# Editing a nanobody against a phosphopantetheine-binding protein

The starting design was a nanobody (VHH) of 118 residues that could not be placed with confidence on its target, a phosphopantetheine-binding protein from Actinomycetes. Nothing here was measured: every structure and outcome was computed.

Target sequence, possibly one domain of the protein: MKPHTTDVPETFDALLATLTATAGMEDEELLPDDNLFELGLDSVTLTRLIGQWRAAGVTAPLADFLERPTPEEWWEIVRDSRTGAGAAATG

Starting nanobody: QVQLQESGGGLVQPGGSLRLSCAASGSLSGIVAVGWYRQVPGKERELVATITRRGRTSFADSARGRFTISRGNAKNTVYLQMNNLKPEDTAVYYCWSIEDGEGITDTWGQGTQVTVSS

Here is the predicted structure of the unmutated complex.
């Protein structure tokens, strides 16, 4: 029920599902090592998603996502930053 | 807030070159990346090139090898150098920036027309 784009994903599969839904790619395969910004995806929509995750407790700066632009890298950032407990490991 | 002003578009023959400029003004300290998109009428906009604050660049396949992107720190200006232009490069080119300040925001310029035709 809750907004599917505002919840911080708790698994990599949930992150992939969120990215495909957010980018309008439900009929397309998103691979863990695809460069999200080189696929021609809507960058505005993707950065809005990052902002929603930040409002929900992800502590990583936007620059981290832009320098590590794949779904698997985004999962690492989100996983490590989500509760603050992992932030010491990413810092 | 950030404002973006593009310049440098125009009409050019195939094989020619143009340099687009994107001048940013306003609250610039939050900018983490600047990029260029293009849009052909009736099609979705597509990313052409980006440059991050740390200088990481990315290019669409159609631009790789022909276009370069660079930043002039003193002017807060980003340049897209387009060489060996082809008719399929005809589009409106938009500058885009993303900012990380009190929240994540993005900004688009007004667009500049590039037309490649003999």

Residues are numbered sequentially along each chain, not by an antibody scheme. Each trial edited the current lead, meaning the best nanobody so far, and was judged against it.

## Trial 1: Asp100Asn

Asp100, in CDR3, had no reliable contacts in the unplaced starting design. Changing it to asparagine kept its size and removed its charge. The modelled interface deteriorated, and the edit was dropped. The placement stayed uncertain, so no contact could explain the loss.

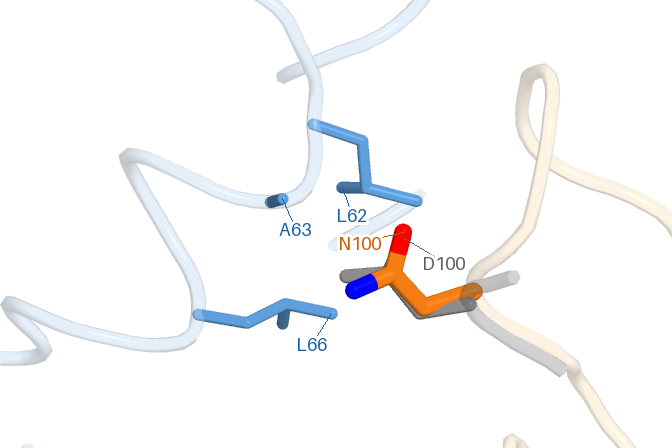
Asp100Asn near target Leu62, Ala63 and Leu66, with the old binder laid onto the new pose, the old side chain gray, the new one orange and target residues blue. In every panel, a dashed line is a polar contact in that particular model; the discussion ignores those that don't recur across predictions.

## Trial 2: Asp100His

The same aspartate became histidine, a larger and mostly neutral ring. Again the modelled interface deteriorated, and Asp100 stayed. No dependable pose emerged, although the two results together suggested that the negative charge was useful.

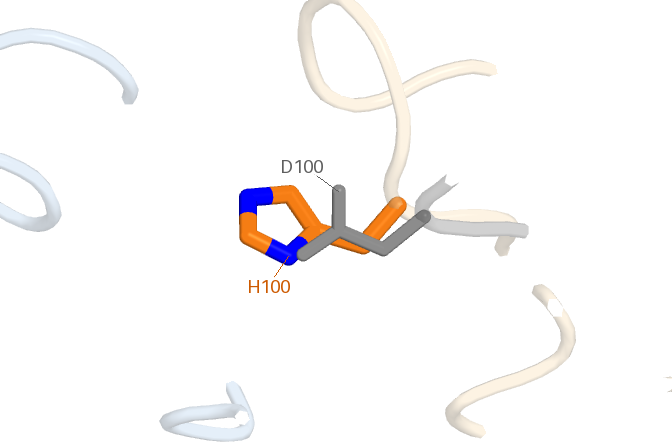
Asp100His, with the old binder laid onto the new pose and no target residue near enough to draw.

## Trial 3: Ile104Leu

Ile104, also in CDR3 and without assignable partners, was replaced by its isomer leucine. The modelled interface improved, making this variant the current lead. The nanobody now took a defined position, with Leu104 against target Ile50, Gly51 and Leu62. Moving the branch one carbon away from the backbone probably let the side chain settle into this nonpolar helical patch, where glycine leaves room.

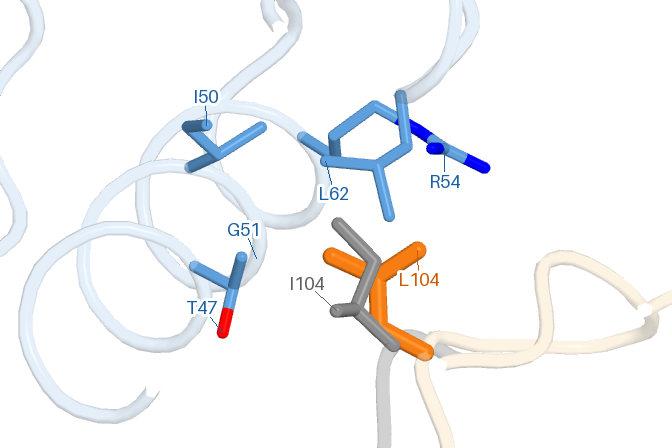
Ile104Leu among target Thr47, Ile50, Gly51, Arg54 and Leu62.

## Trial 4: Leu104Val

Leu104, resting on target Ile50, Gly51 and Leu62, was shortened to valine. The modelled interface deteriorated, so leucine was kept. The pose became uncertain again. Valine, like isoleucine, branches at the beta carbon, which suggested that the patch needed a particular shape as well as hydrophobicity.

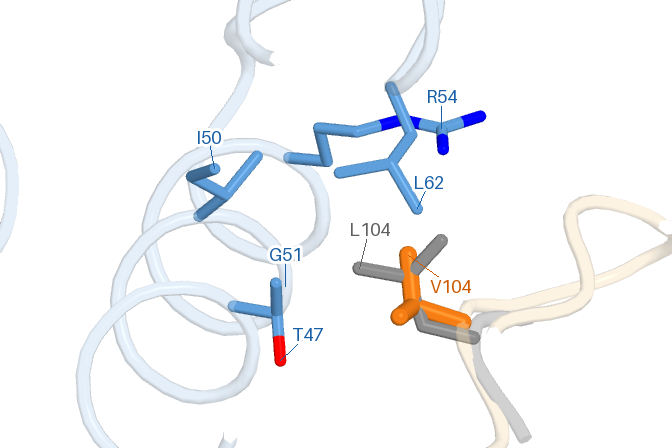
Leu104Val beside target Ile50, Gly51 and Leu62.

## Trial 5: Asp100Glu

In the current lead, Asp100 formed a salt bridge with target Arg54, lay against target Leu62 and hydrogen-bonded to that leucine's backbone. Glutamate lengthened it by one methylene. The modelled interface deteriorated sharply, and the edit was discarded. No reliable pose remained. Charge alone was evidently insufficient; the shorter aspartate probably held its carboxylate where it could reach both partners.

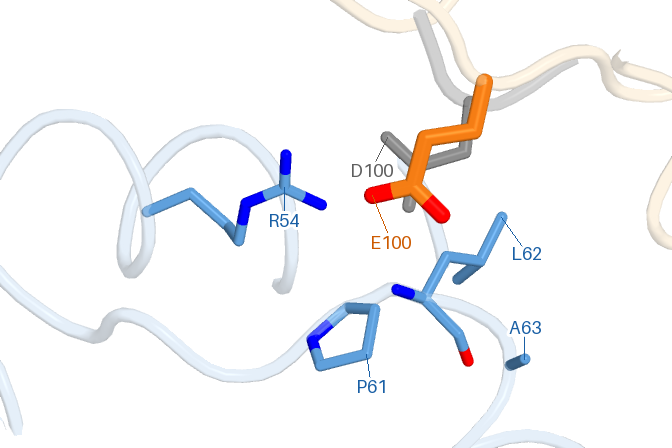
Asp100Glu laid onto the earlier pose, near target Arg54, Pro61, Leu62 and Ala63.

## Trial 6: Thr50Lys

Thr50 in CDR2, which only grazed target Ser43, became a long, positively charged lysine. A large deterioration of the modelled interface followed, and threonine was retained. The variant had no settled placement. So faint a contact did not explain the loss, which may have reflected a structural role for threonine.

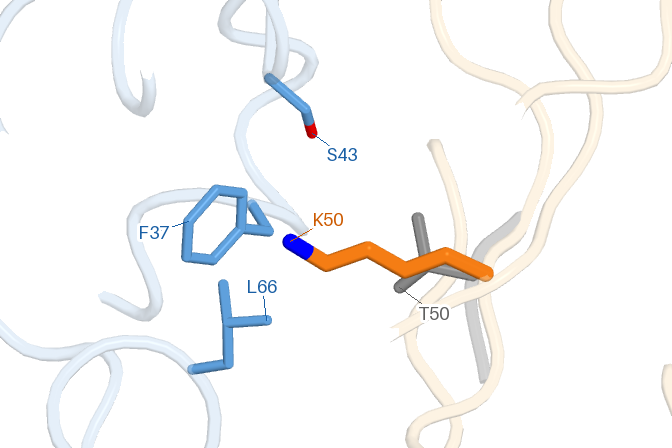
Thr50Lys laid onto the earlier pose, near target Phe37, Ser43 and Leu66.

## Trial 7: Ala33Tyr

Ala33 in CDR1 just reached target Leu66. With tyrosine in its place, the modelled interface improved, and the edit was carried forward. Tyr33 packed against target Phe37, Ser43, Thr47 and Leu66 and hydrogen-bonded to Ser43. A ring tipped with a hydroxyl plausibly suited this partly polar surface, filling space that alanine left empty.

Elsewhere, binder Ser58 gained a hydrogen bond to the backbone of target Phe37. Binder Arg56 lost one to the backbone of target Glu67, and binder Arg64 lost its salt bridge with target Glu38.

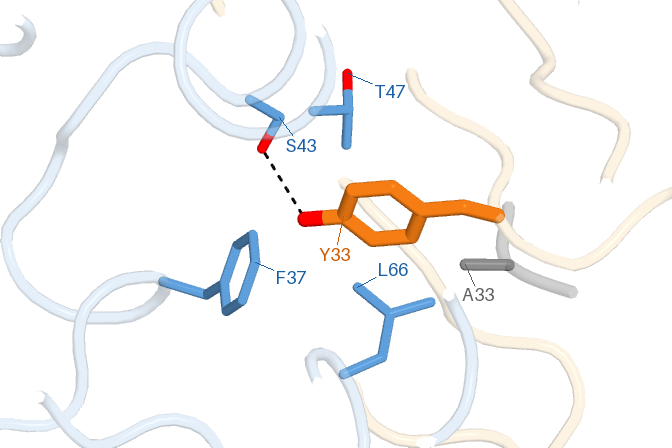
Ala33Tyr among target Phe37, Ser43, Thr47 and Leu66.

## Trial 8: Tyr33Pro

Proline replaced Tyr33, with its broad packing and its hydrogen bond to target Ser43. The modelled interface deteriorated severely, and tyrosine stayed. The nanobody could no longer be placed reliably. Proline offers neither the reach nor the hydroxyl, and it may also have distorted the backbone.

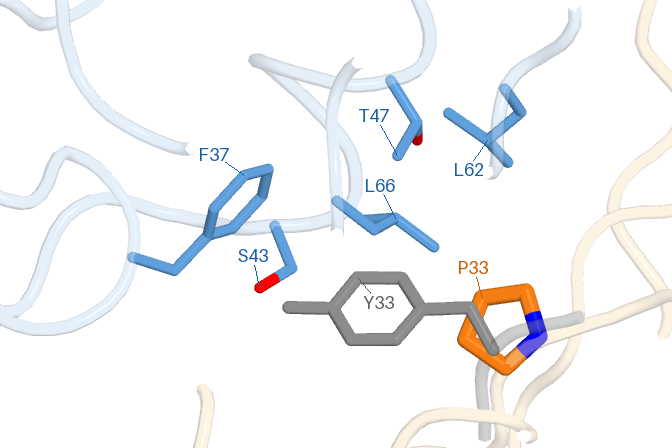
Tyr33Pro laid onto the earlier pose, near target Phe37, Ser43, Thr47 and Leu66.

## Trial 9: Arg53Pro

Arg53 in CDR2, which had no consistent target partner, was changed to proline. The modelled interface was essentially unchanged, and the current lead stood. Pro53 brushed target Leu66 while binder Thr52 lost its packing there, perhaps an even exchange.

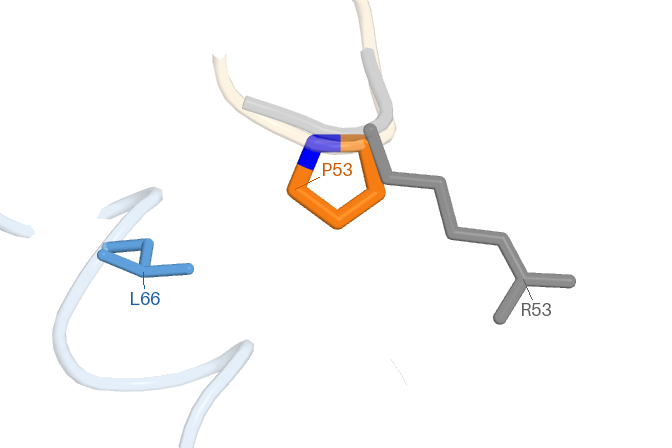
Arg53Pro beside target Leu66.

## Trial 10: Trp96Ser and Asp100Tyr

Two CDR3 residues changed together. Trp96, which covered target Ser43 and Val44, became serine, and Asp100, the partner of target Arg54 and Leu62, became tyrosine. The modelled interface deteriorated greatly, and neither edit was kept. The pose was left in doubt. Losing the aromatic surface, the salt bridge or both could have been responsible.

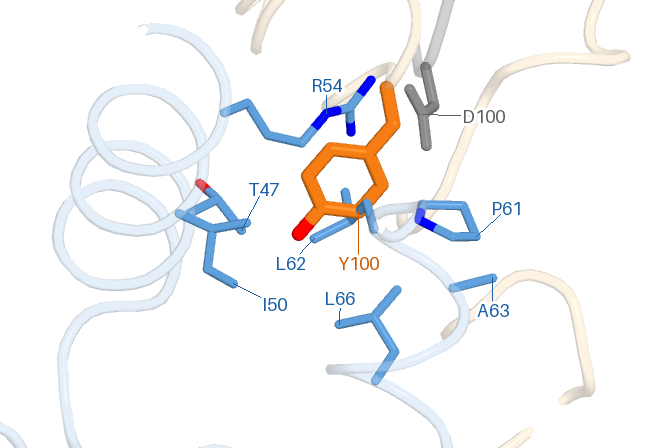
Asp100Tyr laid onto the earlier pose, near target Arg54, Pro61, Leu62 and Ala63.

## Trial 11: Leu104Tyr

Tyrosine was tried in place of Leu104, which occupied the patch at target Ile50, Gly51 and Leu62. The modelled interface deteriorated markedly, so leucine remained. Tyr104 lay against target Thr47 and Arg48 instead, apparently too bulky for the original site. Binder Thr52 also lost its packing on target Leu66. New contacts from binder Asp100 to target Pro61, and from the binder Gly101 backbone to target Arg54, did not compensate.

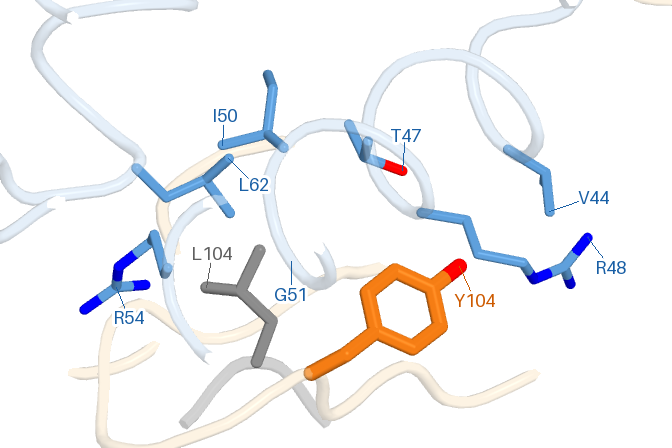
Leu104Tyr among target Thr47, Arg48, Ile50, Gly51 and Leu62.

## Trial 12: Thr57Ser and Ser58Asn

In CDR2, Thr57 lightly touched target Glu38, and Ser58 hydrogen-bonded to the backbone of target Phe37. Changing them to serine and asparagine, respectively, left the modelled interface about the same, and the pair was not adopted. Ser57 made no lasting contact, while Asn58 leaned on target Phe37 and Glu38 without the hydrogen bond. Gains and losses may have cancelled.

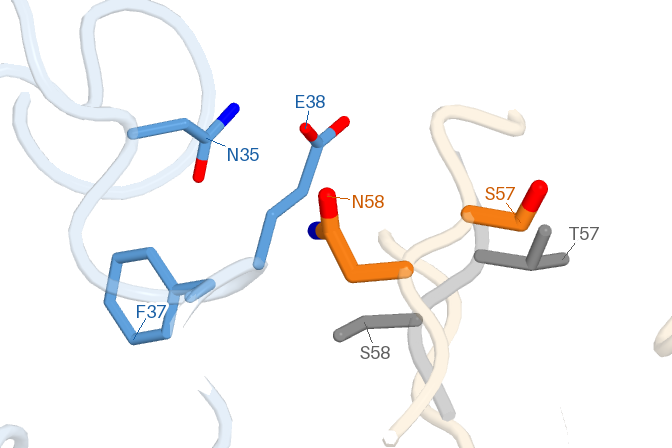
Thr57Ser and Ser58Asn near target Asn35, Phe37 and Glu38.

## Trial 13: Tyr33Leu and Ile98Leu

Leucine replaced both Tyr33, which spanned target Phe37, Ser43, Thr47 and Leu66, and CDR3 Ile98, which sat on target Thr47 and Leu62. The result was a steep deterioration of the modelled interface, and both edits were rejected. No trustworthy pose survived. Leucine could not supply tyrosine's hydrogen bond, but the altered branching at position 98 might also have mattered.

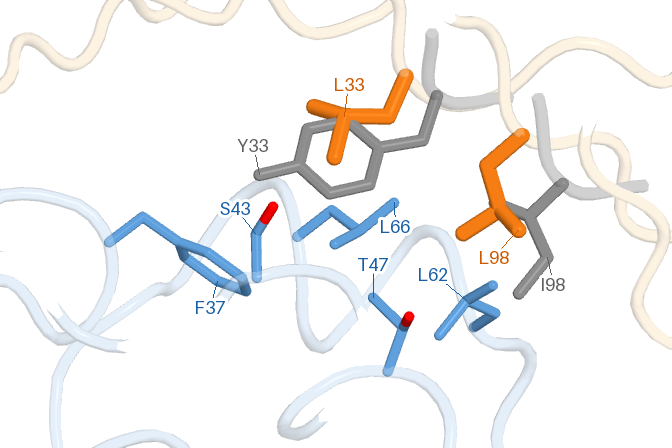
Tyr33Leu and Ile98Leu among target Phe37, Ser43, Thr47, Leu62 and Leu66.

## Trial 14: Arg54Glu and Asp100Ser

The binder's own Arg54, in CDR2, lay against target Glu67 and became glutamate. Asp100, paired with the target's Arg54, became serine. The modelled interface deteriorated sharply, leaving the current lead in place. The variant's position was uncertain. One edit would put like charges together and the other remove a salt bridge, but their effects could not be separated.

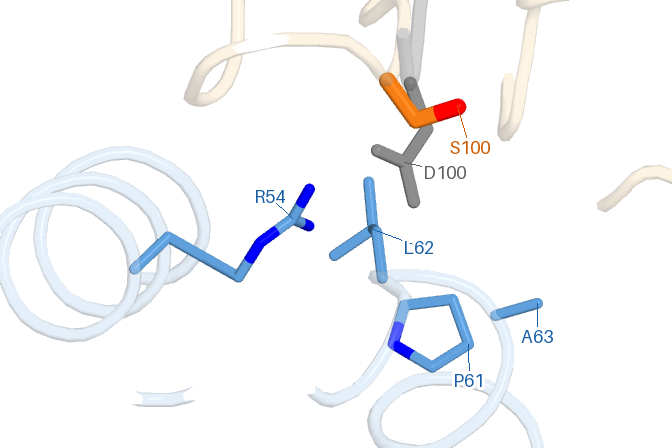
Asp100Ser laid onto the earlier pose, near target Arg54, Pro61, Leu62 and Ala63.

## Trial 15: Thr50Gln

Thr50, still in marginal contact with target Ser43, was changed to glutamine. The modelled interface deteriorated heavily, and the edit was set aside. The pose again became unreliable. Because glutamine is neutral, charge alone was unlikely to explain the earlier lysine result.

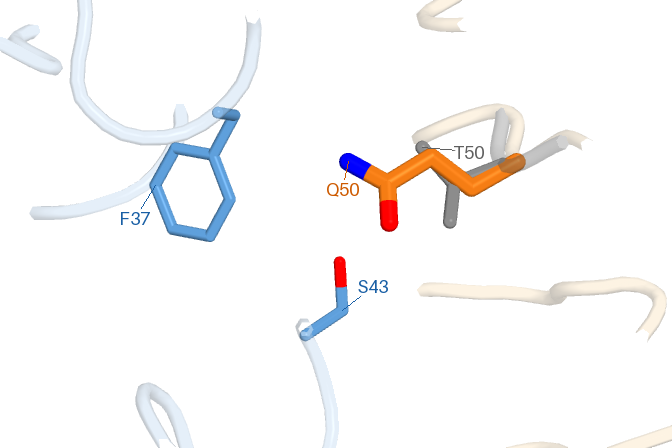
Thr50Gln laid onto the earlier pose, near target Phe37 and Ser43.

## Trial 16: Asp106Glu

Asp106 in CDR3 had no persistent contact with the target and was extended to glutamate. This improved the modelled interface, and the variant became the current lead. Glu106 formed a salt bridge with target Arg48, and the backbone of binder Gly101 gained a hydrogen bond to target Arg54. The extra methylene, costly at position 100, here probably brought the charge within reach of a partner.

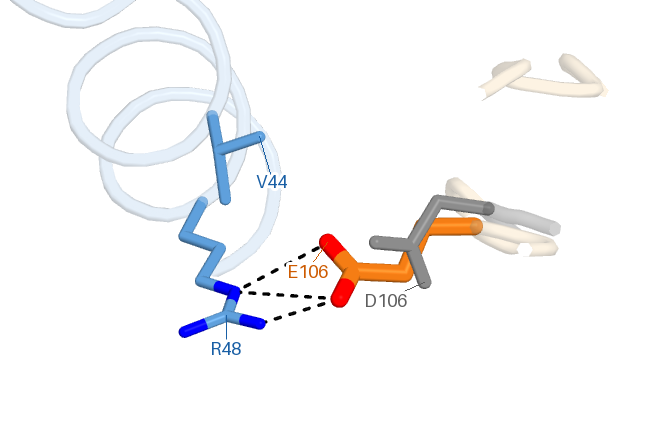
Asp106Glu beside target Val44 and Arg48.

## Trial 17: Thr50Ser

Serine replaced Thr50, at the edge of target Ser43, keeping the hydroxyl and removing a methyl group. The modelled interface deteriorated severely, and threonine stayed. No clear placement remained. With both longer and smaller residues disfavored, threonine's branched shape may have supported the nanobody's own binding surface; its target contact offered no explanation.

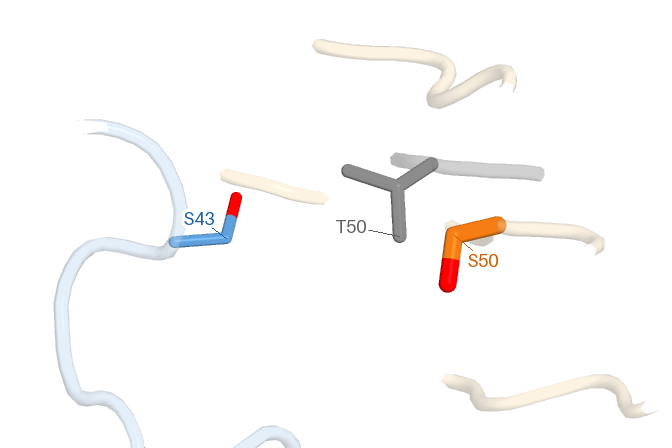
Thr50Ser laid onto the earlier pose, beside target Ser43.

## Trial 18: Arg53Pro and Ser58Tyr

Arg53, lacking a regular partner, became proline, while Ser58, bonded to the backbone of target Phe37, became tyrosine. Together they improved the modelled interface, and both were kept. Tyr58 hydrogen-bonded to target Asn35 and packed against Asn35, Phe37 and Glu38. Pro53 took over from binder Thr52 on target Leu66, and binder Val32 gained contact with target Ala63. Since Arg53Pro alone had been neutral, the broad tyrosine ring was the likelier contributor, but it was never tested alone.

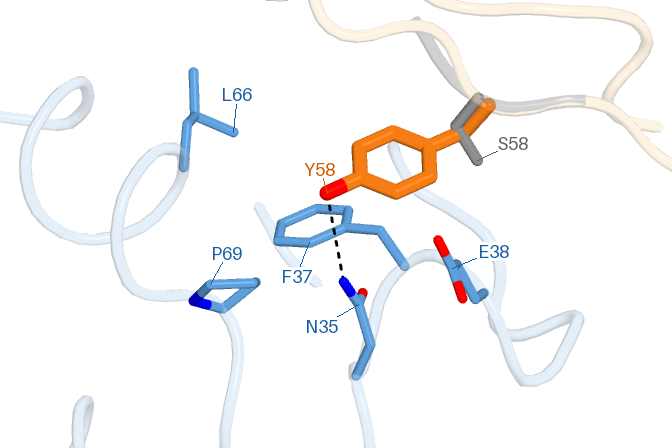
Ser58Tyr among target Asn35, Phe37, Glu38, Leu66 and Pro69.

## The design with Ala33Tyr, Arg53Pro, Ser58Tyr, Ile104Leu and Asp106Glu

The best design came from trial 18 and carried these five edits. Its modelled interface was greatly improved over the start and was predicted with confidence.

Final nanobody: QVQLQESGGGLVQPGGSLRLSCAASGSLSGIVYVGWYRQVPGKERELVATITPRGRTYFADSARGRFTISRGNAKNTVYLQMNNLKPEDTAVYYCWSIEDGEGLTETWGQGTQVTVSS

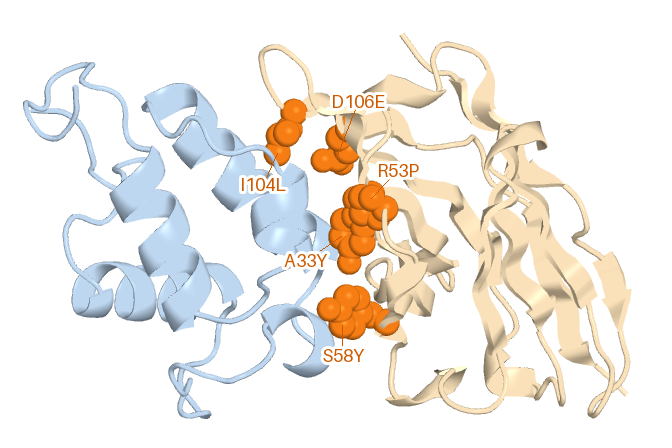
The whole final complex, with the target pale blue, the binder pale orange and the side chains that differ from the start as orange spheres.

## What this target wants from a binder

The predictions favored closely fitted packing on the target's helices: leucine at binder position 104 for target Ile50, Gly51 and Leu62, and tyrosine at 33 for the mixed surface around target Ser43. Tyrosine at 58 with proline at 53 added packing on target Asn35, Phe37 and Glu38. Binder Trp96 and Ile98 covered target Thr47, while framework Tyr37 and Trp108 met target Val44, though none of these four was edited alone.

Around this core, the predictions favored complementary charges of suitable length: aspartate at 100 for target Arg54 and glutamate at 106 for target Arg48. Binder Arg54 and Arg56 also paired with target Glu67 and Glu38, respectively, in the final model.

The predictions argued against beta-branched residues or tyrosine at binder position 104, proline at 33, and every tested replacement of Asp100 or Thr50, however conservative it looked.